The target was a YdhG-like domain-containing protein from Bacteroidota.

Target sequence: MSRQEIDNFYLNLSEPNRGCMLSLRSILSNCHPDITQEWKYRLPFFYLKGKMFCYLWMDKKTTHPYIGFTDGGQMEHPSLIQGDRKRMKILLIDPNNDIPLNLLKKVLNEALALRS

Its site combined strands bearing aromatic and other hydrophobic side chains with loops rich in lysine and arginine. The starting design was a 65-residue minibinder.

Starting sequence: SEVDELREVLKGMNTKEKREYIKKLYEKLKKTGGGSAEFVEMLDFLLDYTDEEFEAVVRAVFEDQ

The two are predicted to dock like this:
């Protein structure tokens, strides 16, 4: 049901986005034992202990994957982009390159620390 | 459901009208303490988007196409 909808979101993506997004799904699902995958607003969300934590989507201009952080307004990492968003910030991921794991880990650790 | 009721209200509105309606609804619910926490969270989330993102999510959530 919602798991099938989540799976279909990823499987219906074209390459290179599909492989990149599946890797991000794995990393985000495993960054904390209390993360759950949820299907919200037709998007794959990651909740931490029942509270919205981040989500995956594609930037409309570049078509690149991004991670949206709901606590973005409290985060300072220079790679995060707010743009015209009031509170949330995004981390863009170029799907033609390897996922920058060290950068992603630092951003995720900042977001996780806000929830402790 | 609250989402189904909102879907019916939004029918026939353009994207700008939908954003204004959702903004007013969110502000009303915040002031009165109405609506479920999940519903208020959804409105808050939708209002944080850029115009392009808002249009895409509202279409997906409320127009089922």
């Amino acid at each position: 049901m919602s798991r099938q909808e989540i799976d279909n979101f990823y499987l219906n993506l074209s390459e290179p986005n599909r492989g990149c997004m599946l890797s991000l799904r794995s990393i985000l699902s495993n960054c904390h034992p209390d993360i759950t995958q949820e299907w919200k607003y037709r998007l794959p969300f990651f909740y931490l202990k029942g509270k919205m934590f981040c989500y995956l989507w594609m930037d409309k201009k570049t078509t690149h994957p991004y991670i949206g952080f709901t606590d973005g307004g409290q985060m300072e990492h220079p790679s995060l982009i707010q743009g015209d968003r009031k509170r949330m910030k995004i981390l863009l991921i170029d799907p033609n390159n390897d996922i920058p794991l060290n950068l992603l880990k630092k951003v995720l650790n900042e977001a996780l620390a806000l929830r402790s | 459901s609250e989402v189904d009721e909102l879907r019916e209200v939004l029918k026939g509105m353009n994207t700008k009208e939908k954003r204004e309606y959702i903004k007013k609804l969110y502000e009303k619910l915040k002031k009165t303490g109405g609506g479920s926490a999940e519903f208020v969270e959804m409105l808050d989330f939708l209002l944080d988007y850029t115009d392009e993102e808002f249009e895409a999510v509202v279409r997906a959530v409320f127009e089922d196409q």

Every structure and every effect on binding described here was predicted by computation, not measured.

At the start, binder helix 3 laid M42 against target Y41 and set F45 among target Y41, F45, M52, Y55 and M88. Binder E38 and D44 formed salt bridges with target K40 and R87, respectively, while binder D48 hydrogen-bonded to the target's K86–M88 loop backbone. Binder helix 4 covered target W57, with its E53 reaching target Y66 and R85.

D48L/A60S ranked worse than the starting design. The variant could not be placed reliably on the target, so its contacts were unknown. A leucine side chain cannot make the hydrogen bonds of binder D48, a plausible cost, although the edit to binder A60, which had rested on target R42, may also have mattered.

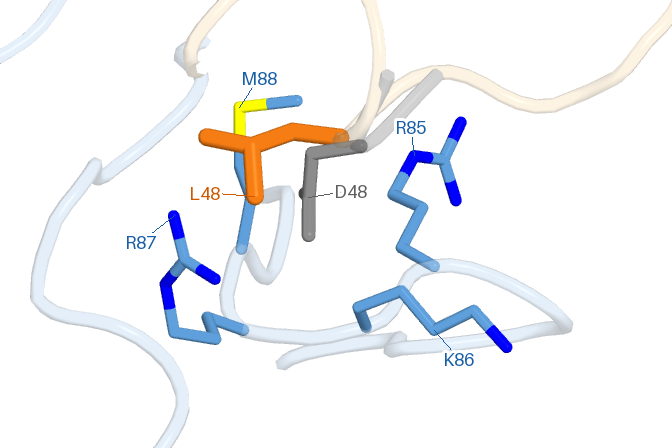
D48L beside target R85, K86, R87 and M88, with the old side chain in gray, the new one in orange and target residues in blue. Each close-up shows one of several predicted models, with close polar atoms joined by dashes; some don't hold up in repeat predictions, and the text doesn't count them.

V57R/V61I ranked far better and became the best design so far. In helix 4, binder V57 had rested on target W57; arginine instead lay against target L43 and hydrogen-bonded to the backbone of target Y41 and R42. Binder I61 kept the valine's contact with target Y41. Arginine's ability to reach backbone carbonyls offered a likely explanation, though neither edit was tested alone.

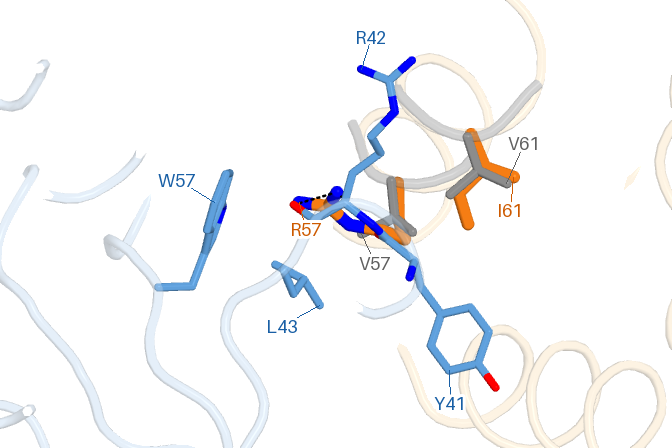
V57R/V61I with target Y41, R42, L43 and W57.

E41F/M42F ranked far worse than that design and gave no dependable model of the complex. In helix 3, binder E41 had hydrogen-bonded to target Y41 and Y47, and binder M42 had leaned on target Y41. Adjacent phenylalanines may have been too bulky for this spot.

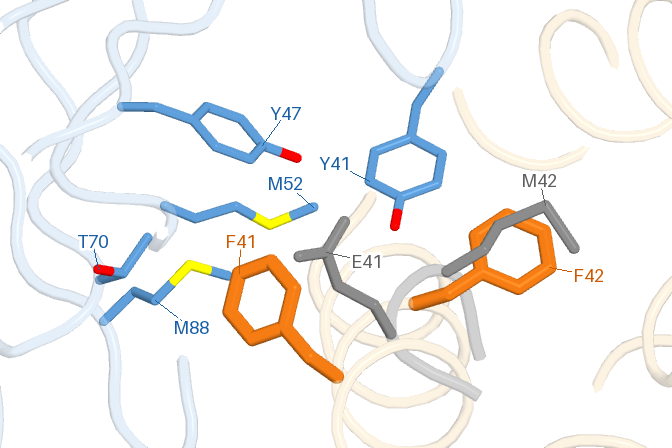
E41F/M42F with target Y41, Y47, M52, T70 and M88.

M42I/T50Y also ranked far worse. Binder M42 had contacted target Y41, and binder T50, in the loop between helices 3 and 4, had contacted target D84. With the variant's placement uncertain, the contacts could not show whether the branched isoleucine or the large tyrosine was responsible.

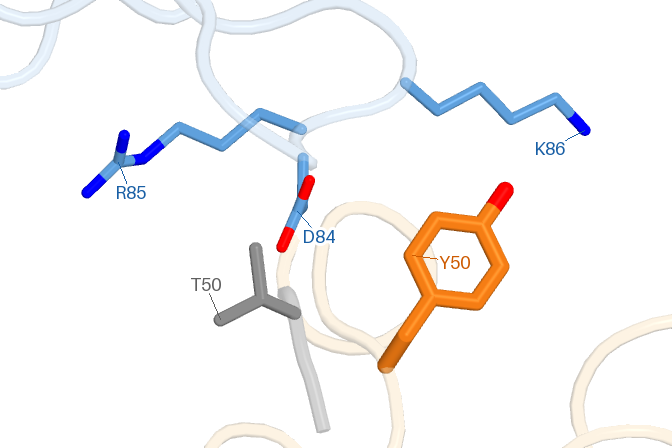
T50Y near target D84, R85 and K86.

Y49L/E52D ranked better, and both edits were carried forward. Binder Y49 had only grazed target L43 and Y55, and leucine sat just as lightly against target Y55, W57 and M88. Binder D52 kept the glutamate's contact with target K60. Nearby, binder F45 gained contact with target Y41 and binder E53 with target W57, suggesting that the smaller side chains let their neighbors settle.

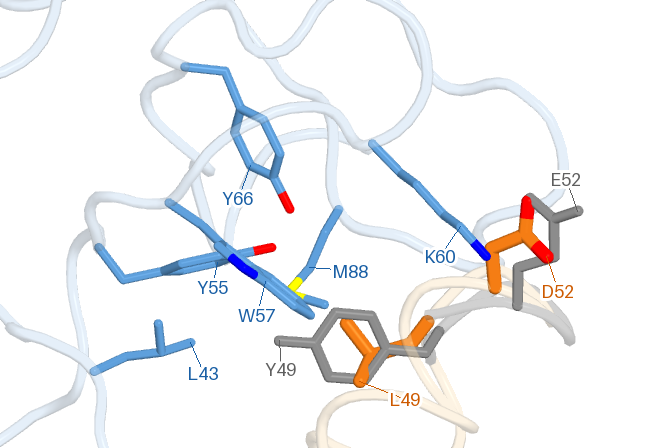
Y49L/E52D with target L43, Y55, W57, K60, Y66 and M88.

With R57I/D64N, the design ranked far worse. Isoleucine preserved binder R57's contacts with target L43 and W57 but lost its hydrogen bond to the target Y41 backbone. Binder N64 gave up the aspartate's faint contact with target R42. Binder E53 and A56 also came off target W57, so a looser fit of helix 4 may have contributed.

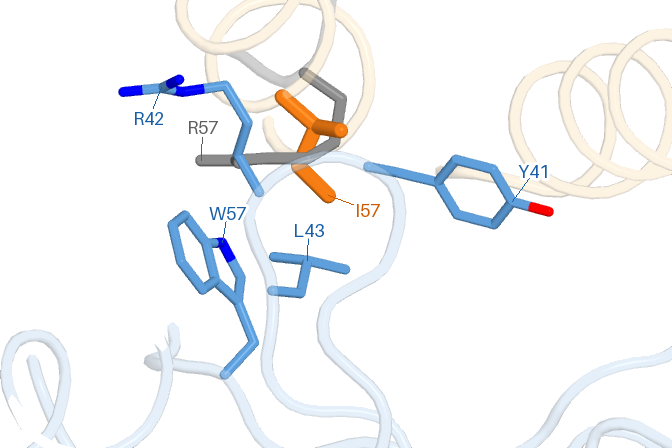
R57I beside target Y41, R42, L43 and W57.

D52H/E53D ranked worse than the best design so far. Binder H52 still met target K60, and binder D53 retained the contacts with target W57 and Y66, but the glutamate's salt bridge to target R85 disappeared. So did the bridge from binder D48 to target R87. Shortening one acid and removing another probably suited this basic surface less well.

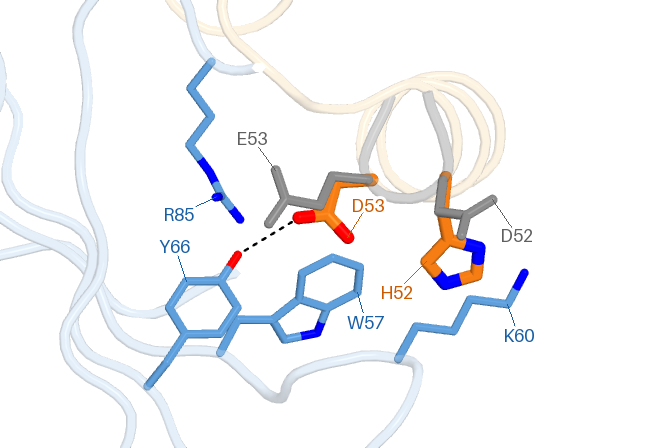
D52H/E53D with target W57, K60, Y66 and R85.

The variant E41F/D48Q ranked far worse. Binder F41 lost the glutamate's hydrogen bond to target Y47 and only brushed target Y41 and M52. Binder Q48 still hydrogen-bonded to the target's K86–M88 backbone but lacked the aspartate's salt bridge to target R87. Charge may therefore have mattered at this loop, though the phenylalanine could have shared the blame.

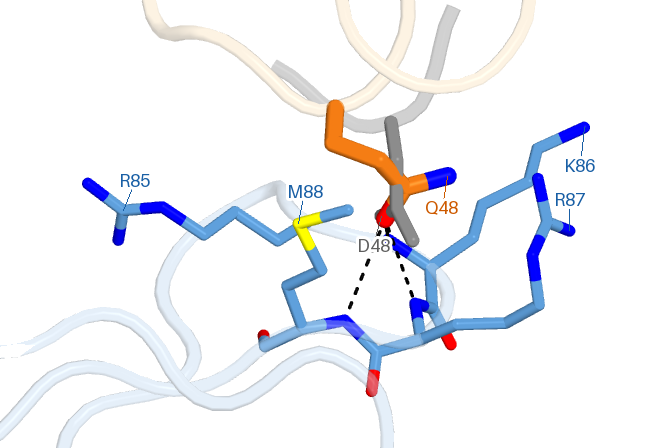
D48Q beside target R85, K86, R87 and M88.

R57I/A60N ranked about level with the best design so far and was not kept. Binder I57 again lacked the hydrogen bond to target Y41. However, where binder A60 had simply rested on target R42, asparagine hydrogen-bonded to that residue's backbone and touched target W57, perhaps making up for the arginine.

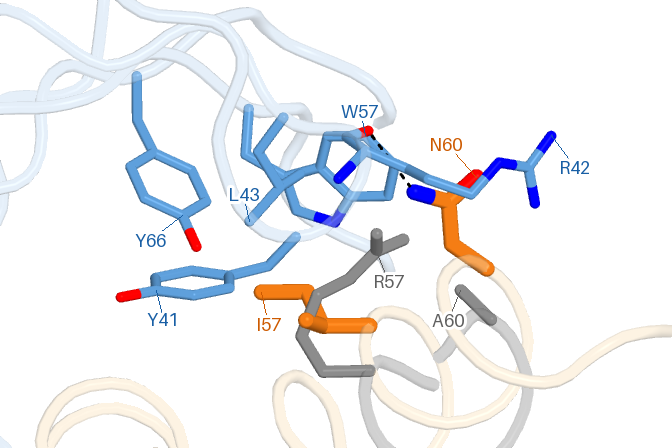
R57I/A60N with target Y41, R42, L43, W57 and Y66.

D48M/R57Y ranked far worse. Binder M48 lay against target T70, R87 and M88 without the aspartate's hydrogen bonds or salt bridge. Binder Y57, like the arginine, bonded to the target Y41 backbone and contacted target W57, but it left target L43. The loss of polar contacts at the target loop seemed the likelier cause.

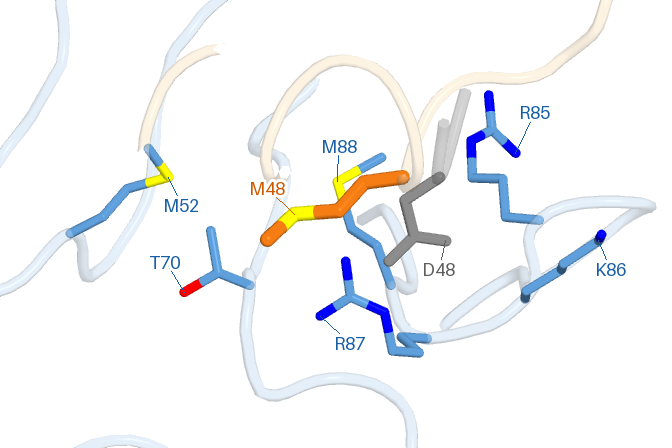
D48M among target M52, T70 and R85–M88.

F45E/L47K likewise ranked far worse, and the binder adopted a different placement. Binder F45 had nestled among target Y41, F45, Y55 and M88, whereas glutamate reached only target Y41. Binder K47 lost the leucine's slight contact with target K86. The cost of burying a charge in a hydrophobic patch could explain the move.

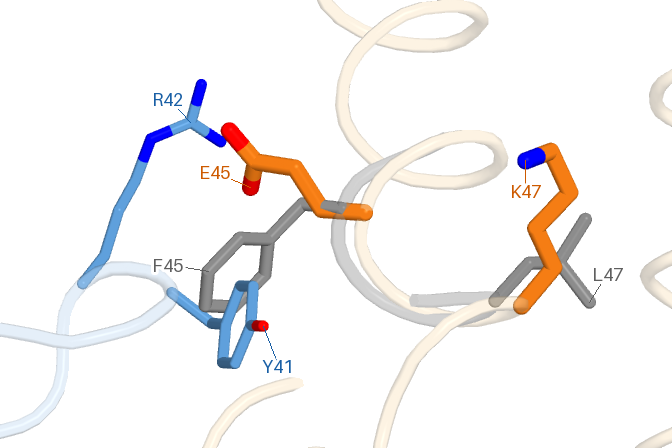
F45E/L47K near target Y41 and R42, with the old binder superimposed on the new placement.

E41R/L47F left the ranking about the same and was set aside. Binder R41 lost the glutamate's hydrogen bond to target Y47 and only skimmed target Y41, while binder F47 pressed more fully on target K86 than leucine had. Added hydrogen bonds from binder D48 to target K86, and from binder R57 and A60 to target R42, brought no net gain.

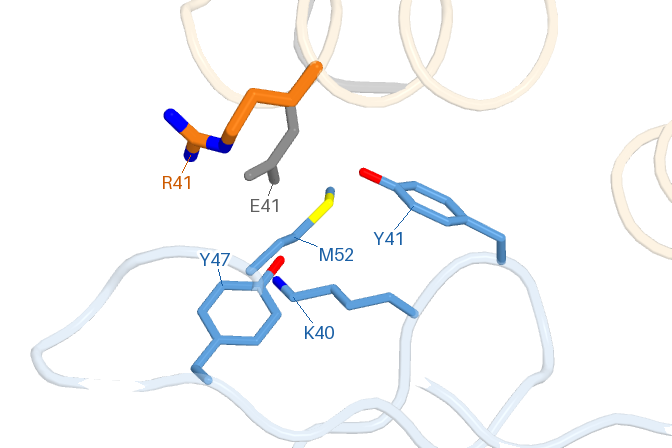
E41R near target K40, Y41, Y47 and M52.

For E38Y/E53Y, the ranking was far worse. Binder Y38 made fuller contact with target Y41 than the glutamate had. Binder Y53 stayed on target W57 and found hydrogen bonds to target D59 and K60, but gave up the hydrogen bond to target Y66 and the salt bridge to target R85. The added aromatic contacts apparently could not replace what the acids had supplied.

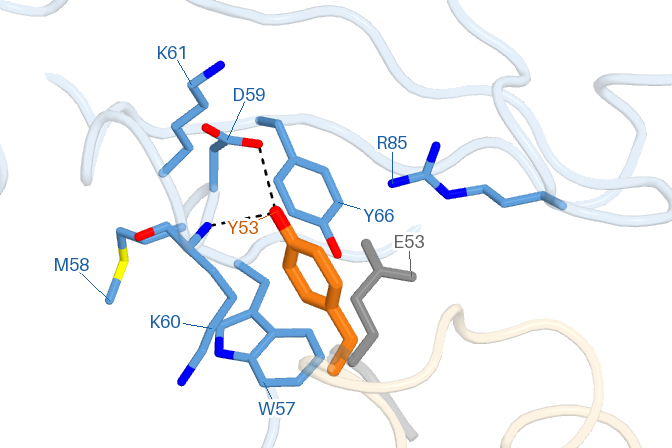
E53Y with target W57, D59, K60, Y66 and R85.

D48Y/T50D ranked far worse too. Binder D50 turned the threonine's contact with target R85 into a salt bridge, but binder Y48 lost the aspartate's side-chain bonds to the target's K86–M88 loop. Binder E53, A56 and R57 all lost contact with target W57, as might happen if the larger ring displaced the binder.

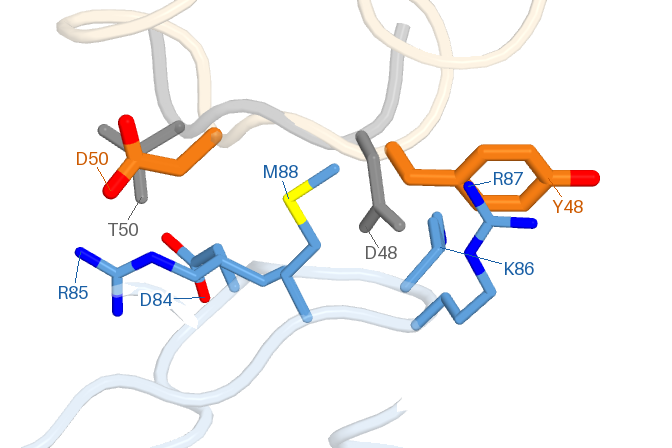
D48Y/T50D along target D84–M88.

F45L/L49W ranked about the same, leaving the best design so far unchanged. Binder L45 kept most of the phenylalanine's hydrophobic partners, trading target Y55 for target M52. Where binder L49 had made only light contact, tryptophan spread over target L43, F45, Y55, W57 and M88 and hydrogen-bonded to target Y55. The patch seemed to tolerate this redistribution of hydrophobic bulk.

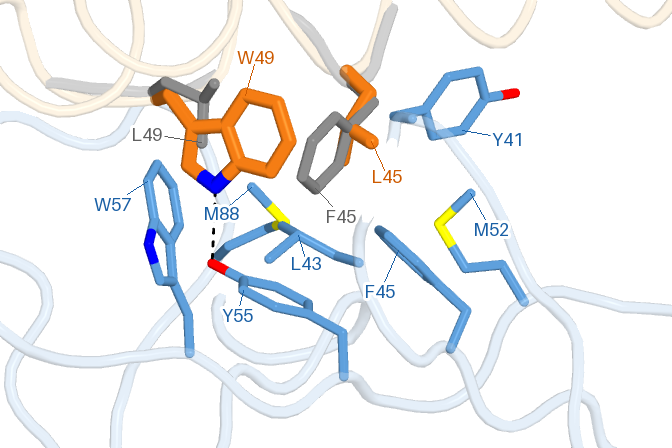
F45L/L49W among target Y41, L43, F45, M52, Y55, W57 and M88.

L47R/D52E made little difference to the ranking and was not adopted. Binder L47 had grazed target K86, while arginine sat near the like-charged target R87 with no evident net penalty. Binder E52 met target K60 as the aspartate had, suggesting that either acid could serve there.

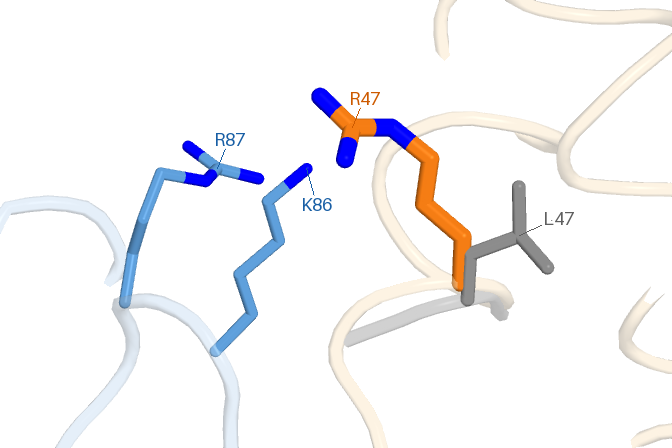
L47R beside target K86 and R87.

M42V/D44Q ranked far worse. Binder V42 still touched target Y41, as methionine had, and binder Q44 still touched target R87 but without the aspartate's salt bridge. The lost charge, or a short branched residue less suited to a helix, could have accounted for the drop.

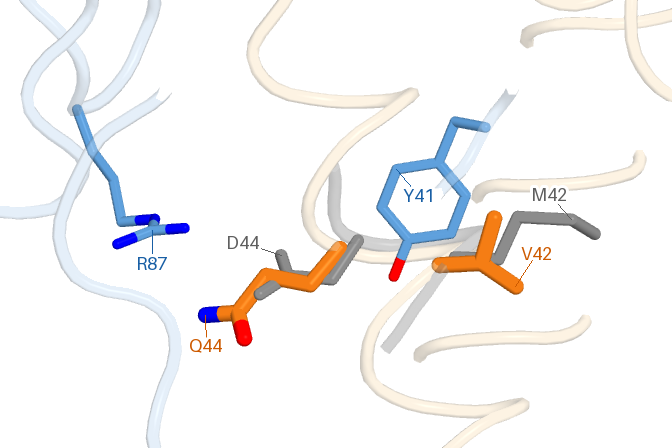
M42V/D44Q with target Y41 and R87.

E41R/D51P ranked better and was kept. Binder R41 exchanged the glutamate's hydrogen bond to target Y47 for light contact with target Y41 and M52. Binder P51 just reached target D84, where aspartate had made no lasting contact. Elsewhere, binder F45, L49 and R57 gained packing against target L43, W57 and Y41, respectively. Since E41R had brought no gain alongside L47F, proline may have helped by steadying the start of helix 4, but it was never tested alone.

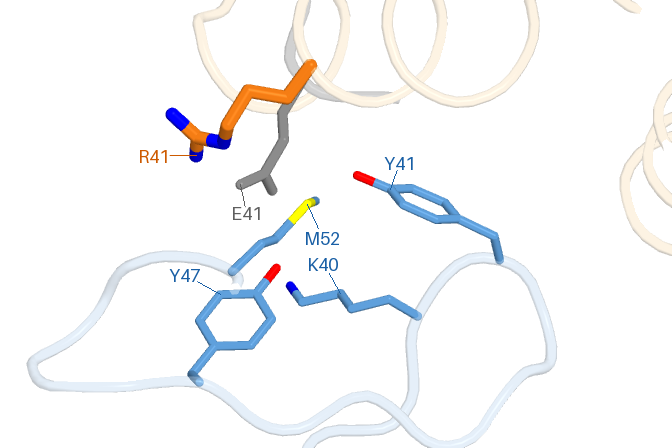
E41R with target K40, Y41, Y47 and M52.

That variant was the best design overall. It carried E41R/Y49L/D51P/E52D/V57R/V61I, ranked far better than the start and had a confidently predicted interface.

Final sequence: SEVDELREVLKGMNTKEKREYIKKLYEKLKKTGGGSAEFVRMLDFLLDLTPDEFEARVRAIFEDQ

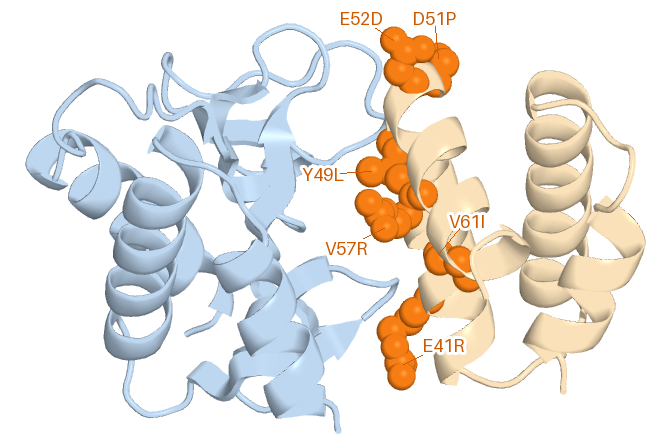
The whole final complex, with the target in pale blue, the binder in pale orange and side chains that differ from the start as orange spheres.

The predictions favored a hydrophobic center flanked by acids, although paired edits left each position's role an inference. Binder position 45 called for a hydrophobic side chain against target Y41, L43, F45, Y55 and M88: phenylalanine with leucine at binder 49, or about equally, leucine with tryptophan there. Facing the target's R85–M88 loop, the preferred binder residues were D48 for its backbone hydrogen bonds and charge, D44 for its bridge to target R87, and E53 for its reach to both target Y66 and R85.

Around target Y41, the predictions favored binder M42, I61 and R57, the arginine supplying a hydrogen bond to the target backbone; isoleucine at binder 57 held level when paired with asparagine at 60. Binder R41 and P51 were favored together, while binder positions 47 and 52 allowed some variation. The binder changes to avoid were those seen in variants that ranked worse: replacing D48, neutralizing D44, shortening E53 or making it aromatic, putting an acid at 45, and placing phenylalanine at 41 or a branched or aromatic side chain at 42.